Mutational analysis of a minibinder against a subtilisin inhibitor domain-containing protein

The target was a subtilisin inhibitor domain-containing protein from Pseudonocardiaceae.

Target sequence: MAFFEPIGACVLALACMAPAQPAESTFQLTSHDTRGRVGTVSLTCEPTGGSHPRRGNACDKLSEVDGKFDRLRAEPRACTLEYNPVDVSAVGKWRGEPVTFRTSYANPCVADNESAGVFTF

Starting binder sequence: SNHSIGYKRDGDKVYVYDAPKKKEYEAKFNEKKGTVTFEKDGKKYRVTYTKERLDEILSGLKKLKAGELLSVPVDNIEEIN

A model of the two together, with the target as the first chain:
């Protein structure tokens, strides 16, 4: 961790740094395909954060369904007929309530569509 | 547990496709009721859509290419007697 000169920029302004608000919701999300690819990201919501590449969208979609992963959805979308399952999990809390979710989607296109992008990373 | 239905078109007929089993089940659309029904393993199922969603499904089916299905998120699939 690089340390900036703590005195020169903000001597009496230590109180000017707002404390980071703890996120209301936190998750570890995983995705595992049949070719051995494993993705793992962190996601926080309220405020949005973590390593998820589409974390803004993920938080928005989860808010629409009050954190109920099994109610995620998007618009109808053309996908291949290929069976190439994507196994996913979410473990964490939505607004303080514990959540564990696991499912398998028929292929990556279905996974992206049915999860509204929450398991696309 | 929430779900999607994959619809496949072959000519004028539409099927619900079960990708793990590689099986298809003829889907019957009732546009007036906003329903789609199909029979799988001796049981009948029904999905109800809004008019807007059913119109999107029908439009999407017309645009499908060979080797594609239309993935449609659904809230509930009812077993019916």
């Amino acid at each position: 961790m690089a340390f900036f000169e703590p005195i020169g920029a903000c001597v009496l302004a230590l109180a000017c740094m707002a404390p980071a608000q703890p996120a209301e919701s936190t998750f570890q999300l995983t995705s595992h395909d049949t070719r051995g690819r494993v993705g793992t990201v962190s996601l926080t919501c309220e405020p949005t954060g973590g390593s998820h590449p589409r974390r803004g969208n993920a938080c928005d979609k989860l808010s629409e369904v009050d954190g109920k992963f099994d109610r995620l959805r998007a618009e109808p979308r053309a996908c291949t007929l290929e069976y190439n399952p994507v196994d996913v999990s979410a473990v964490g809390k939505w607004r303080g309530e514990p959540v564990t979710f696991r499912t398998s989607y028929a292929n990556p296109c279905v996974a992206d569509n049915e999860s509204a992008g929450v398991f696309t990373f | 547990s929430n779900h999607s239905i994959g619809y496949k078109r072959d000519g004028d007929k539409v099927y619900v496709y079960d990708a793990p089993k590689k099986k298809e089940y003829e889907a019957k659309f009732n546009e007036k009721k906003g329903t789609v029904t199909f029979e799988k393993d001796g049981k009948k199922y029904r999905v109800t859509y809004t008019k807007e969603r059913l119109d999107e499904i029908l439009s999407g089916l017309k645009k499908l290419k060979a080797g594609e299905l239309l993935s449609v998120p659904v809230d509930n699939i009812e077993e019916i007697n």

All structures and effects on binding were computed, and none was tested experimentally.

1. The mutation S4N, in the binder's first strand, was predicted to diminish binding, and the starting design remained the baseline. Binder Ser4 had rested against target Glu114 and hydrogen bonded to it through the backbone. With asparagine, the complex could not be modeled reliably. The larger polar amide may have suited this site poorly, although no dependable contacts were available to show why.

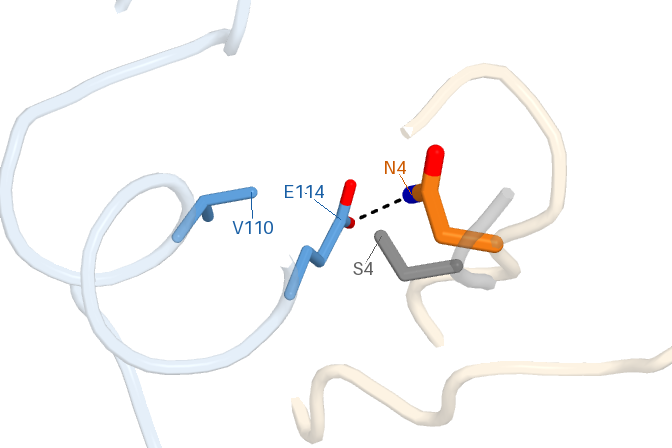
Close-up of S4N, with the old side chain in gray, the new one in orange, and target Val110 and Glu114 in blue. Each close-up shows one of several predicted models, with close polar atoms joined by dashes; the text goes by what most predictions agree on, which may be fewer bonds.

2. D75E, in a binder loop, was predicted to be tolerated, with no clear gain, and was not carried forward. Binder Asp75 had formed a salt bridge with target Arg73. The longer glutamate kept that bridge, lay against the same arginine and also paired with target Arg71. Preserving the negative charge was probably sufficient, since the added reach left the ranking about the same.

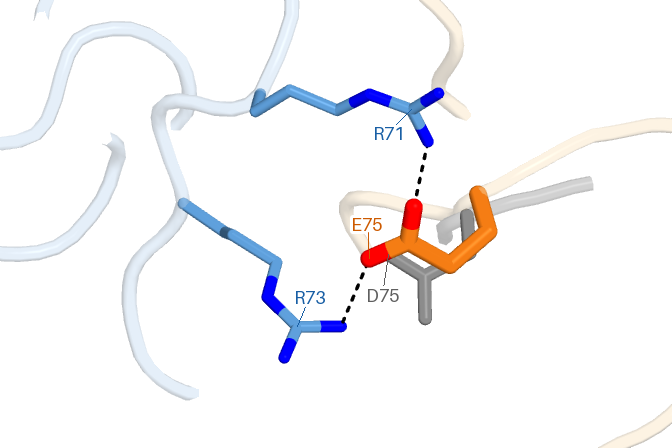
The D75E mutation beside target Arg71 and Arg73.

3. S4Y was predicted to stabilize the complex and became the new baseline. Like the serine, binder Tyr4 lay against target Glu114, but its hydrogen bond went to the backbone of target Ala74. Elsewhere, binder His3 gained contact with target Arg71, and binder Ser71 gained a hydrogen bond to target Glu114 while losing one from its backbone to target Asn113. Packing was lost between binder Leu69 and target Cys79, and between binder Pro73 and target Arg73. The aromatic side chain plausibly spanned a gap between target segments that serine and asparagine could not fill.

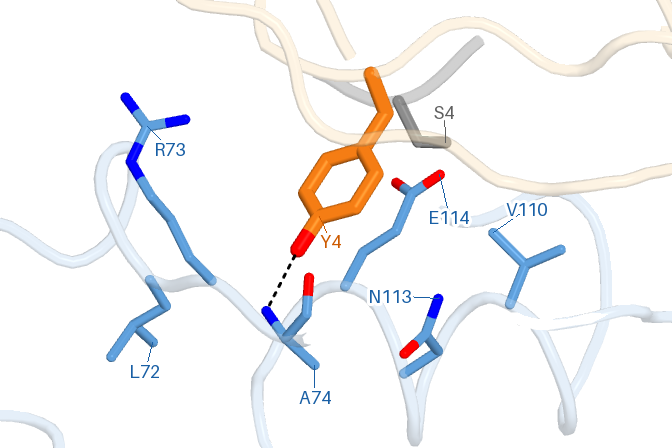
The S4Y mutation with target Leu72, Arg73, Ala74, Val110, Asn113 and Glu114.

4. P20W, in a loop after the binder's second strand, was predicted to be severely damaging and was discarded. Binder Pro20 had sat against target Tyr83, a pairing of proline and aromatic rings that is often favorable. The tryptophan variant yielded no trustworthy binding arrangement. Its bulk, the loss of proline's restraint on the loop, or both may have been responsible.

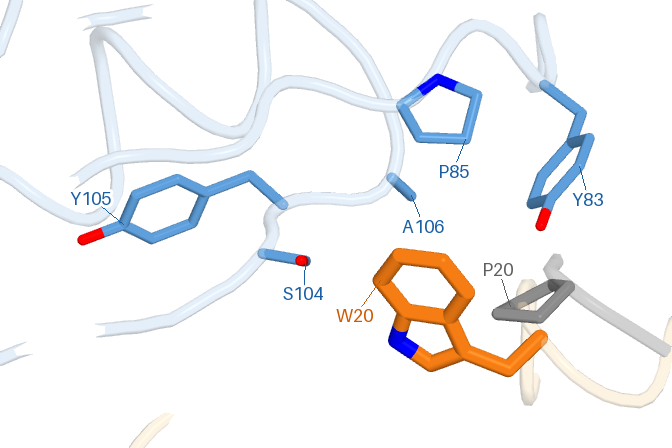
The P20W mutation near target Tyr83, Pro85, Ser104, Tyr105 and Ala106.

5. L69G, in the binder's seventh strand, was predicted to boost binding, making S4Y+L69G the baseline. Binder Leu69 had shared a backbone hydrogen bond with target Cys79 and touched target Leu81. Glycine preserved the hydrogen bond and gave up the hydrophobic contact, so the contacts alone did not explain the gain. Its greater backbone freedom may have let the strand settle more comfortably alongside the target.

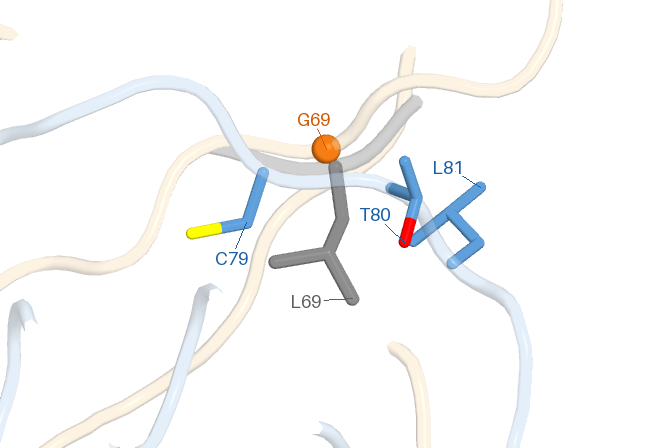
Close-up of L69G with target Cys79, Thr80 and Leu81.

6. With the loop mutation A19L, the design ranked about level with the baseline, which was retained. Binder Ala19 had only grazed target Leu81, Tyr83 and Ala106, whereas leucine made fuller contact with target Leu81, Glu82 and Ala106. A close approach of like charges between binder Arg53 and target Arg73 also disappeared. The site apparently had room for a larger hydrophobic group, but filling it brought no predicted advantage.

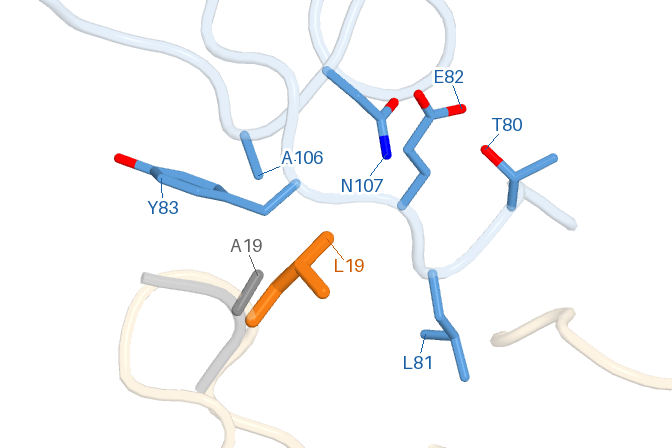
The A19L mutation among target Thr80, Leu81, Glu82, Tyr83, Ala106 and Asn107.

7. V74Y, in the loop after the binder's seventh strand, was predicted to be advantageous, and the baseline became S4Y+L69G+V74Y. Binder Val74 had made no persistent contact with the target, while the tyrosine hydrogen bonded through its backbone to target Arg73. Target Glu114 gained a hydrogen bond from binder Asn2 and packing from binder Ser71, and binder Arg53 no longer lay near the like charge of target Arg73. Because none of the new contacts involved the ring, the benefit was probably indirect, perhaps arising from a change in loop conformation.

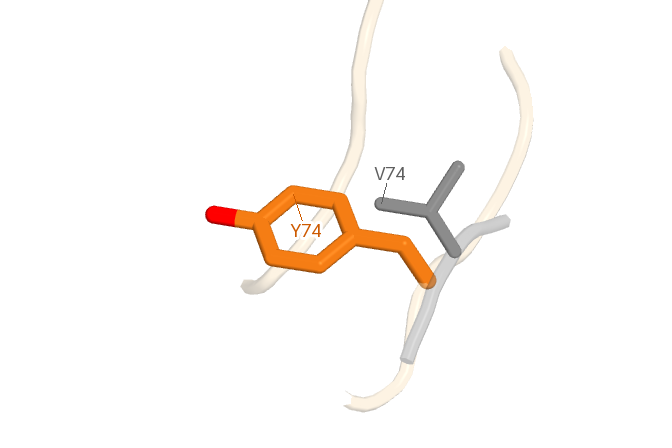
Close-up of V74Y, with no target residue near enough to be drawn.

8. E68S, in the binder's seventh strand, was predicted to destabilize the complex greatly and was not kept. Binder Glu68 had leaned against target Cys79, and the serine variant could not be placed on the target with confidence. The glutamate had formed no salt bridge with the target, so its value may have lain in the packing offered by a longer side chain or in support of the binder's own structure.

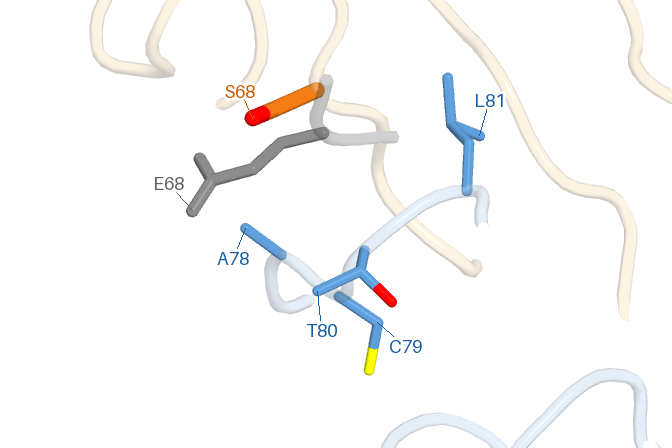
The E68S variant superimposed on the baseline pose, with target Ala78, Cys79, Thr80 and Leu81.

9. S1Y, at the binder's amino terminus, ranked lower than the baseline and was set aside. Binder Ser1 had made only glancing contact with target Asp70, Phe101 and Thr103. The tyrosine formed a hydrogen bond from its backbone to target Thr103, which did not account for the decline. One possibility was that a bulky ring at the chain end found no surface against which to settle.

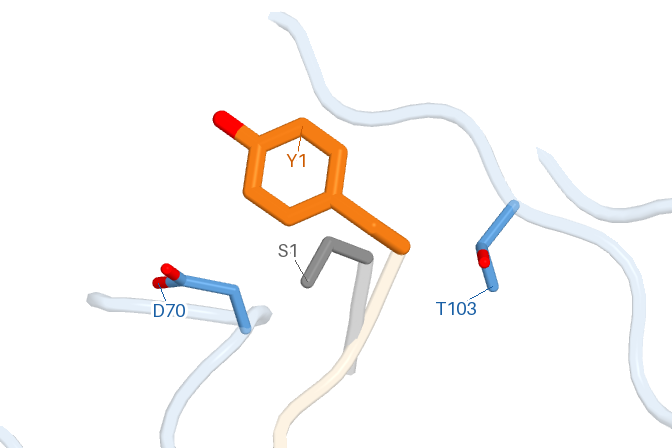
The S1Y mutation beside target Asp70 and Thr103.

10. L70F, in the binder's seventh strand, was predicted to diminish binding sharply, so leucine was retained. Binder Leu70 had nestled against target Pro76 and Arg77, but no reliable complex emerged with phenylalanine. As both residues are hydrophobic, shape was the likelier cause. A broad, rigid ring may have disturbed the backbone pairing with the target on either side of this position.

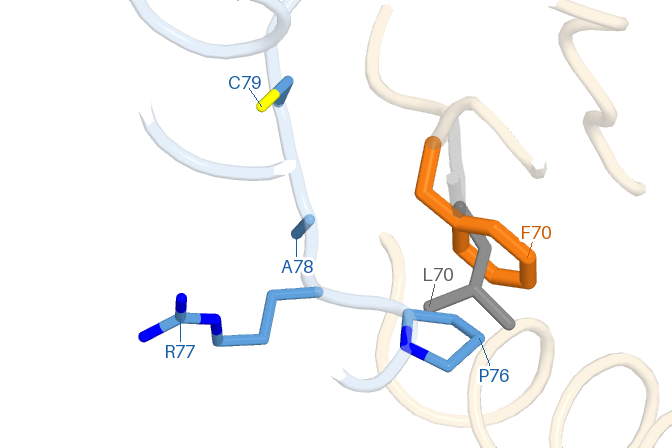
Close-up of L70F with target Pro76, Arg77, Ala78 and Cys79.

11. The L64A variant, altered in a loop ahead of the binder's seventh strand, ranked far lower and was dropped. Binder Leu64 had made hydrophobic contact with target Ala78, whereas the alanine variant had no well-defined position on the target. Since the target offered only a methyl group here, the binder probably had to supply the reach, which alanine lacked.

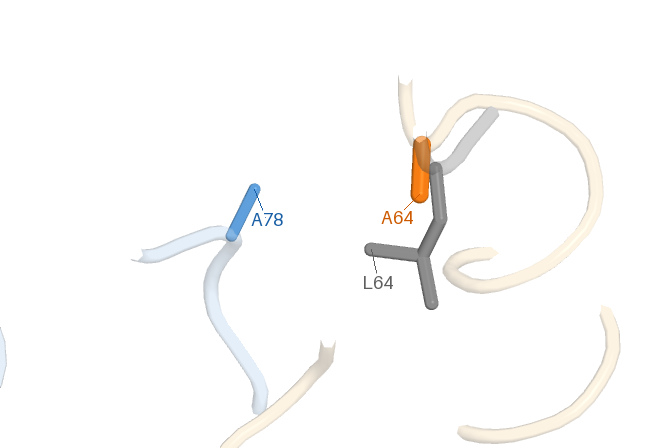
The L64A mutation next to target Ala78.

12. P20D was predicted to be strongly damaging, and this round left the baseline unchanged. Aspartate still touched target Tyr83, as binder Pro20 had, but losses appeared elsewhere. Binder Tyr4 lost its contact with target Leu72 and its hydrogen bond to the backbone of target Glu114, and binder Ser71 no longer rested against that glutamate. Together with P20W, this suggested that proline's compact, rigid ring helped to orient the binder as a whole.

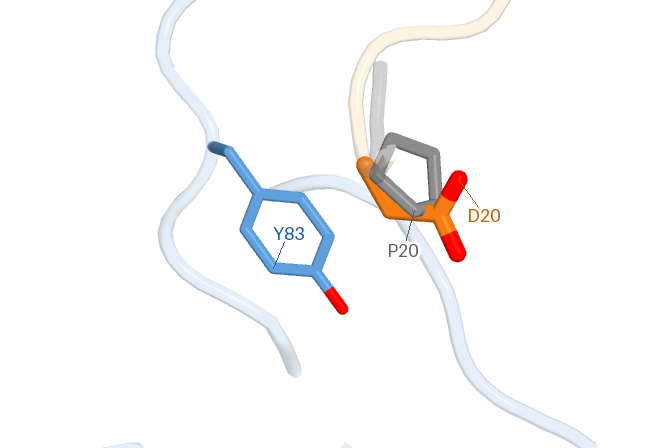
Close-up of P20D with target Tyr83.

13. R53K, in the binder's first helix, was predicted to destabilize the complex and was not adopted. Binder Arg53 had formed a salt bridge with target Glu75 and lain against target Pro76. Lysine lost the bridge and only brushed the proline. Positive charge alone therefore seemed insufficient, and arginine's longer reach and flat guanidinium group probably allowed it to engage both residues.

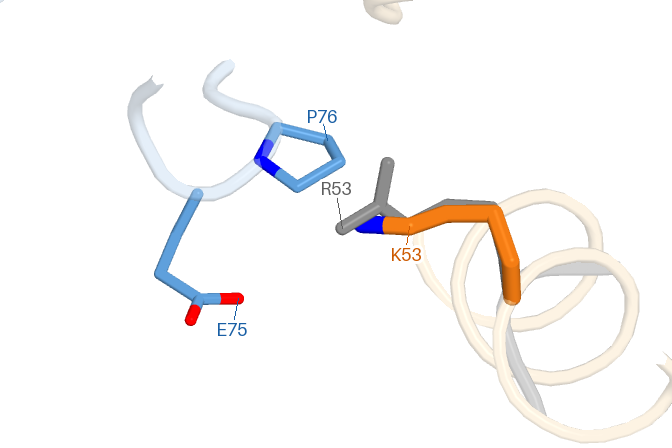
The R53K mutation beside target Glu75 and Pro76.

14. G69S ranked far below the baseline, and glycine was kept. Binder Gly69 had shared a backbone hydrogen bond with target Cys79, but with serine the binding arrangement became too uncertain to interpret. Glycine had thus outranked both leucine and serine, consistent with a local backbone geometry that favored it. Simple crowding was an incomplete explanation, because the larger leucine had been accommodated in earlier designs.

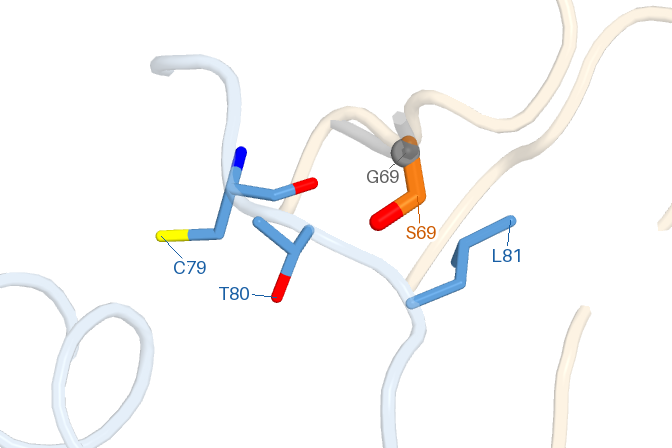
The G69S variant superimposed on the baseline pose, with target Cys79, Thr80 and Leu81.

15. Y4F was predicted to be tolerated, with little net change, and tyrosine stayed in the baseline. Binder Tyr4 had hydrogen bonded to the backbones of target Leu72, Ala74 and Glu114. Phenylalanine lacked those bonds, but kept the packing against target Leu72 and Glu114 and extended it to target Arg73 and Ala74. Binder Ser71 lost its packing against target Glu114, binder Tyr74 lost its hydrogen bond to target Arg73, and binder Arg53 again approached that arginine. Across the residues tried at binder position 4, the aromatic ring appeared to matter more than hydrogen bonding.

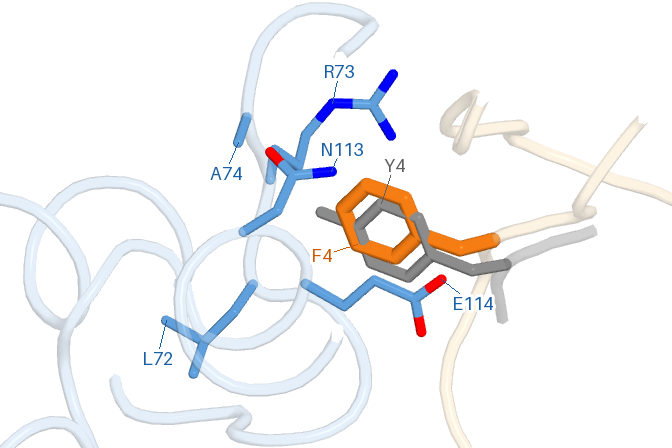
The Y4F mutation with target Leu72, Arg73, Ala74, Asn113 and Glu114.

16. D75W was predicted to diminish binding greatly and was rejected. Binder Asp75 had formed a salt bridge with target Arg73 and a backbone hydrogen bond to target Arg71. Tryptophan lay against both arginines but made neither polar interaction. Hydrogen bonds from binder His3 to target Arg71 and from binder Tyr74 to target Arg73 also vanished. Given that glutamate had been tolerated, this basic patch appeared to need a negative charge, for which aromatic packing was no substitute.

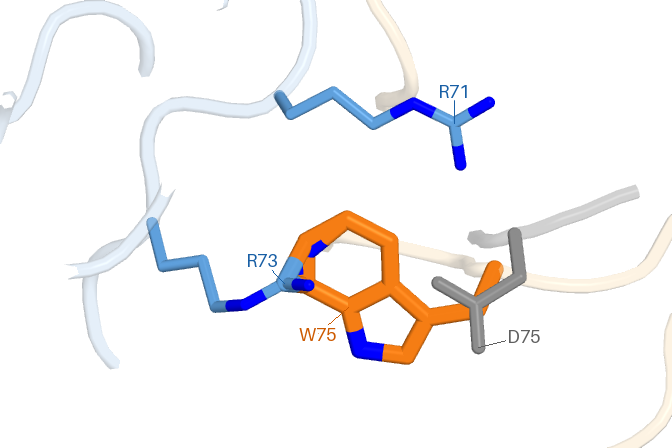
Close-up of D75W with target Arg71 and Arg73.

The best design overall was S4Y+L69G+V74Y. It ranked far higher than the starting design, and its interface was predicted with confidence.

Final binder sequence: SNHYIGYKRDGDKVYVYDAPKKKEYEAKFNEKKGTVTFEKDGKKYRVTYTKERLDEILSGLKKLKAGEGLSVPYDNIEEIN

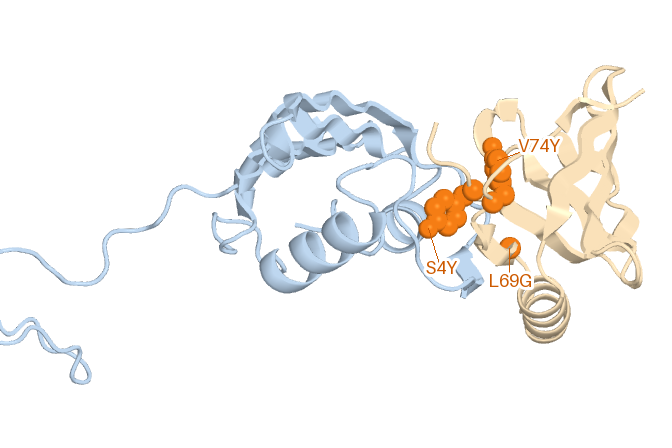
The whole final complex, with the target in pale blue, the binder in pale orange and the side chains that differ from the start as orange spheres.

Taken together, the predictions favored a binder that paired its backbone with the target's, joining binder Gly67, Gly69 and Ser71 to target Leu81, Cys79 and Arg77, respectively. Glycine was the preferred residue at binder position 69. Around this pairing, the models favored side chains of suitable length and shape: binder Leu64 against target Ala78, binder Glu68 against target Cys79, and binder Leu70 against target Pro76 and Arg77.

Beyond the strand, the predictions favored an aromatic ring at binder position 4, between target Leu72 and Glu114, and proline at binder position 20, against target Tyr83. Charges were best matched by arginine at binder position 53, facing target Glu75, and an acidic residue at binder position 75, facing target Arg73. Tyrosine was preferred to valine at binder position 74, probably for indirect reasons, while binder position 19 accepted either alanine or leucine.

The binder changes that the predictions disfavored were shortening Leu64 or Glu68, replacing Pro20, exchanging Arg53 for lysine, introducing asparagine at position 4 or serine at position 69, and placing bulky aromatics at positions 1, 70 or 75. Added contacts alone were an unreliable guide to predicted binding.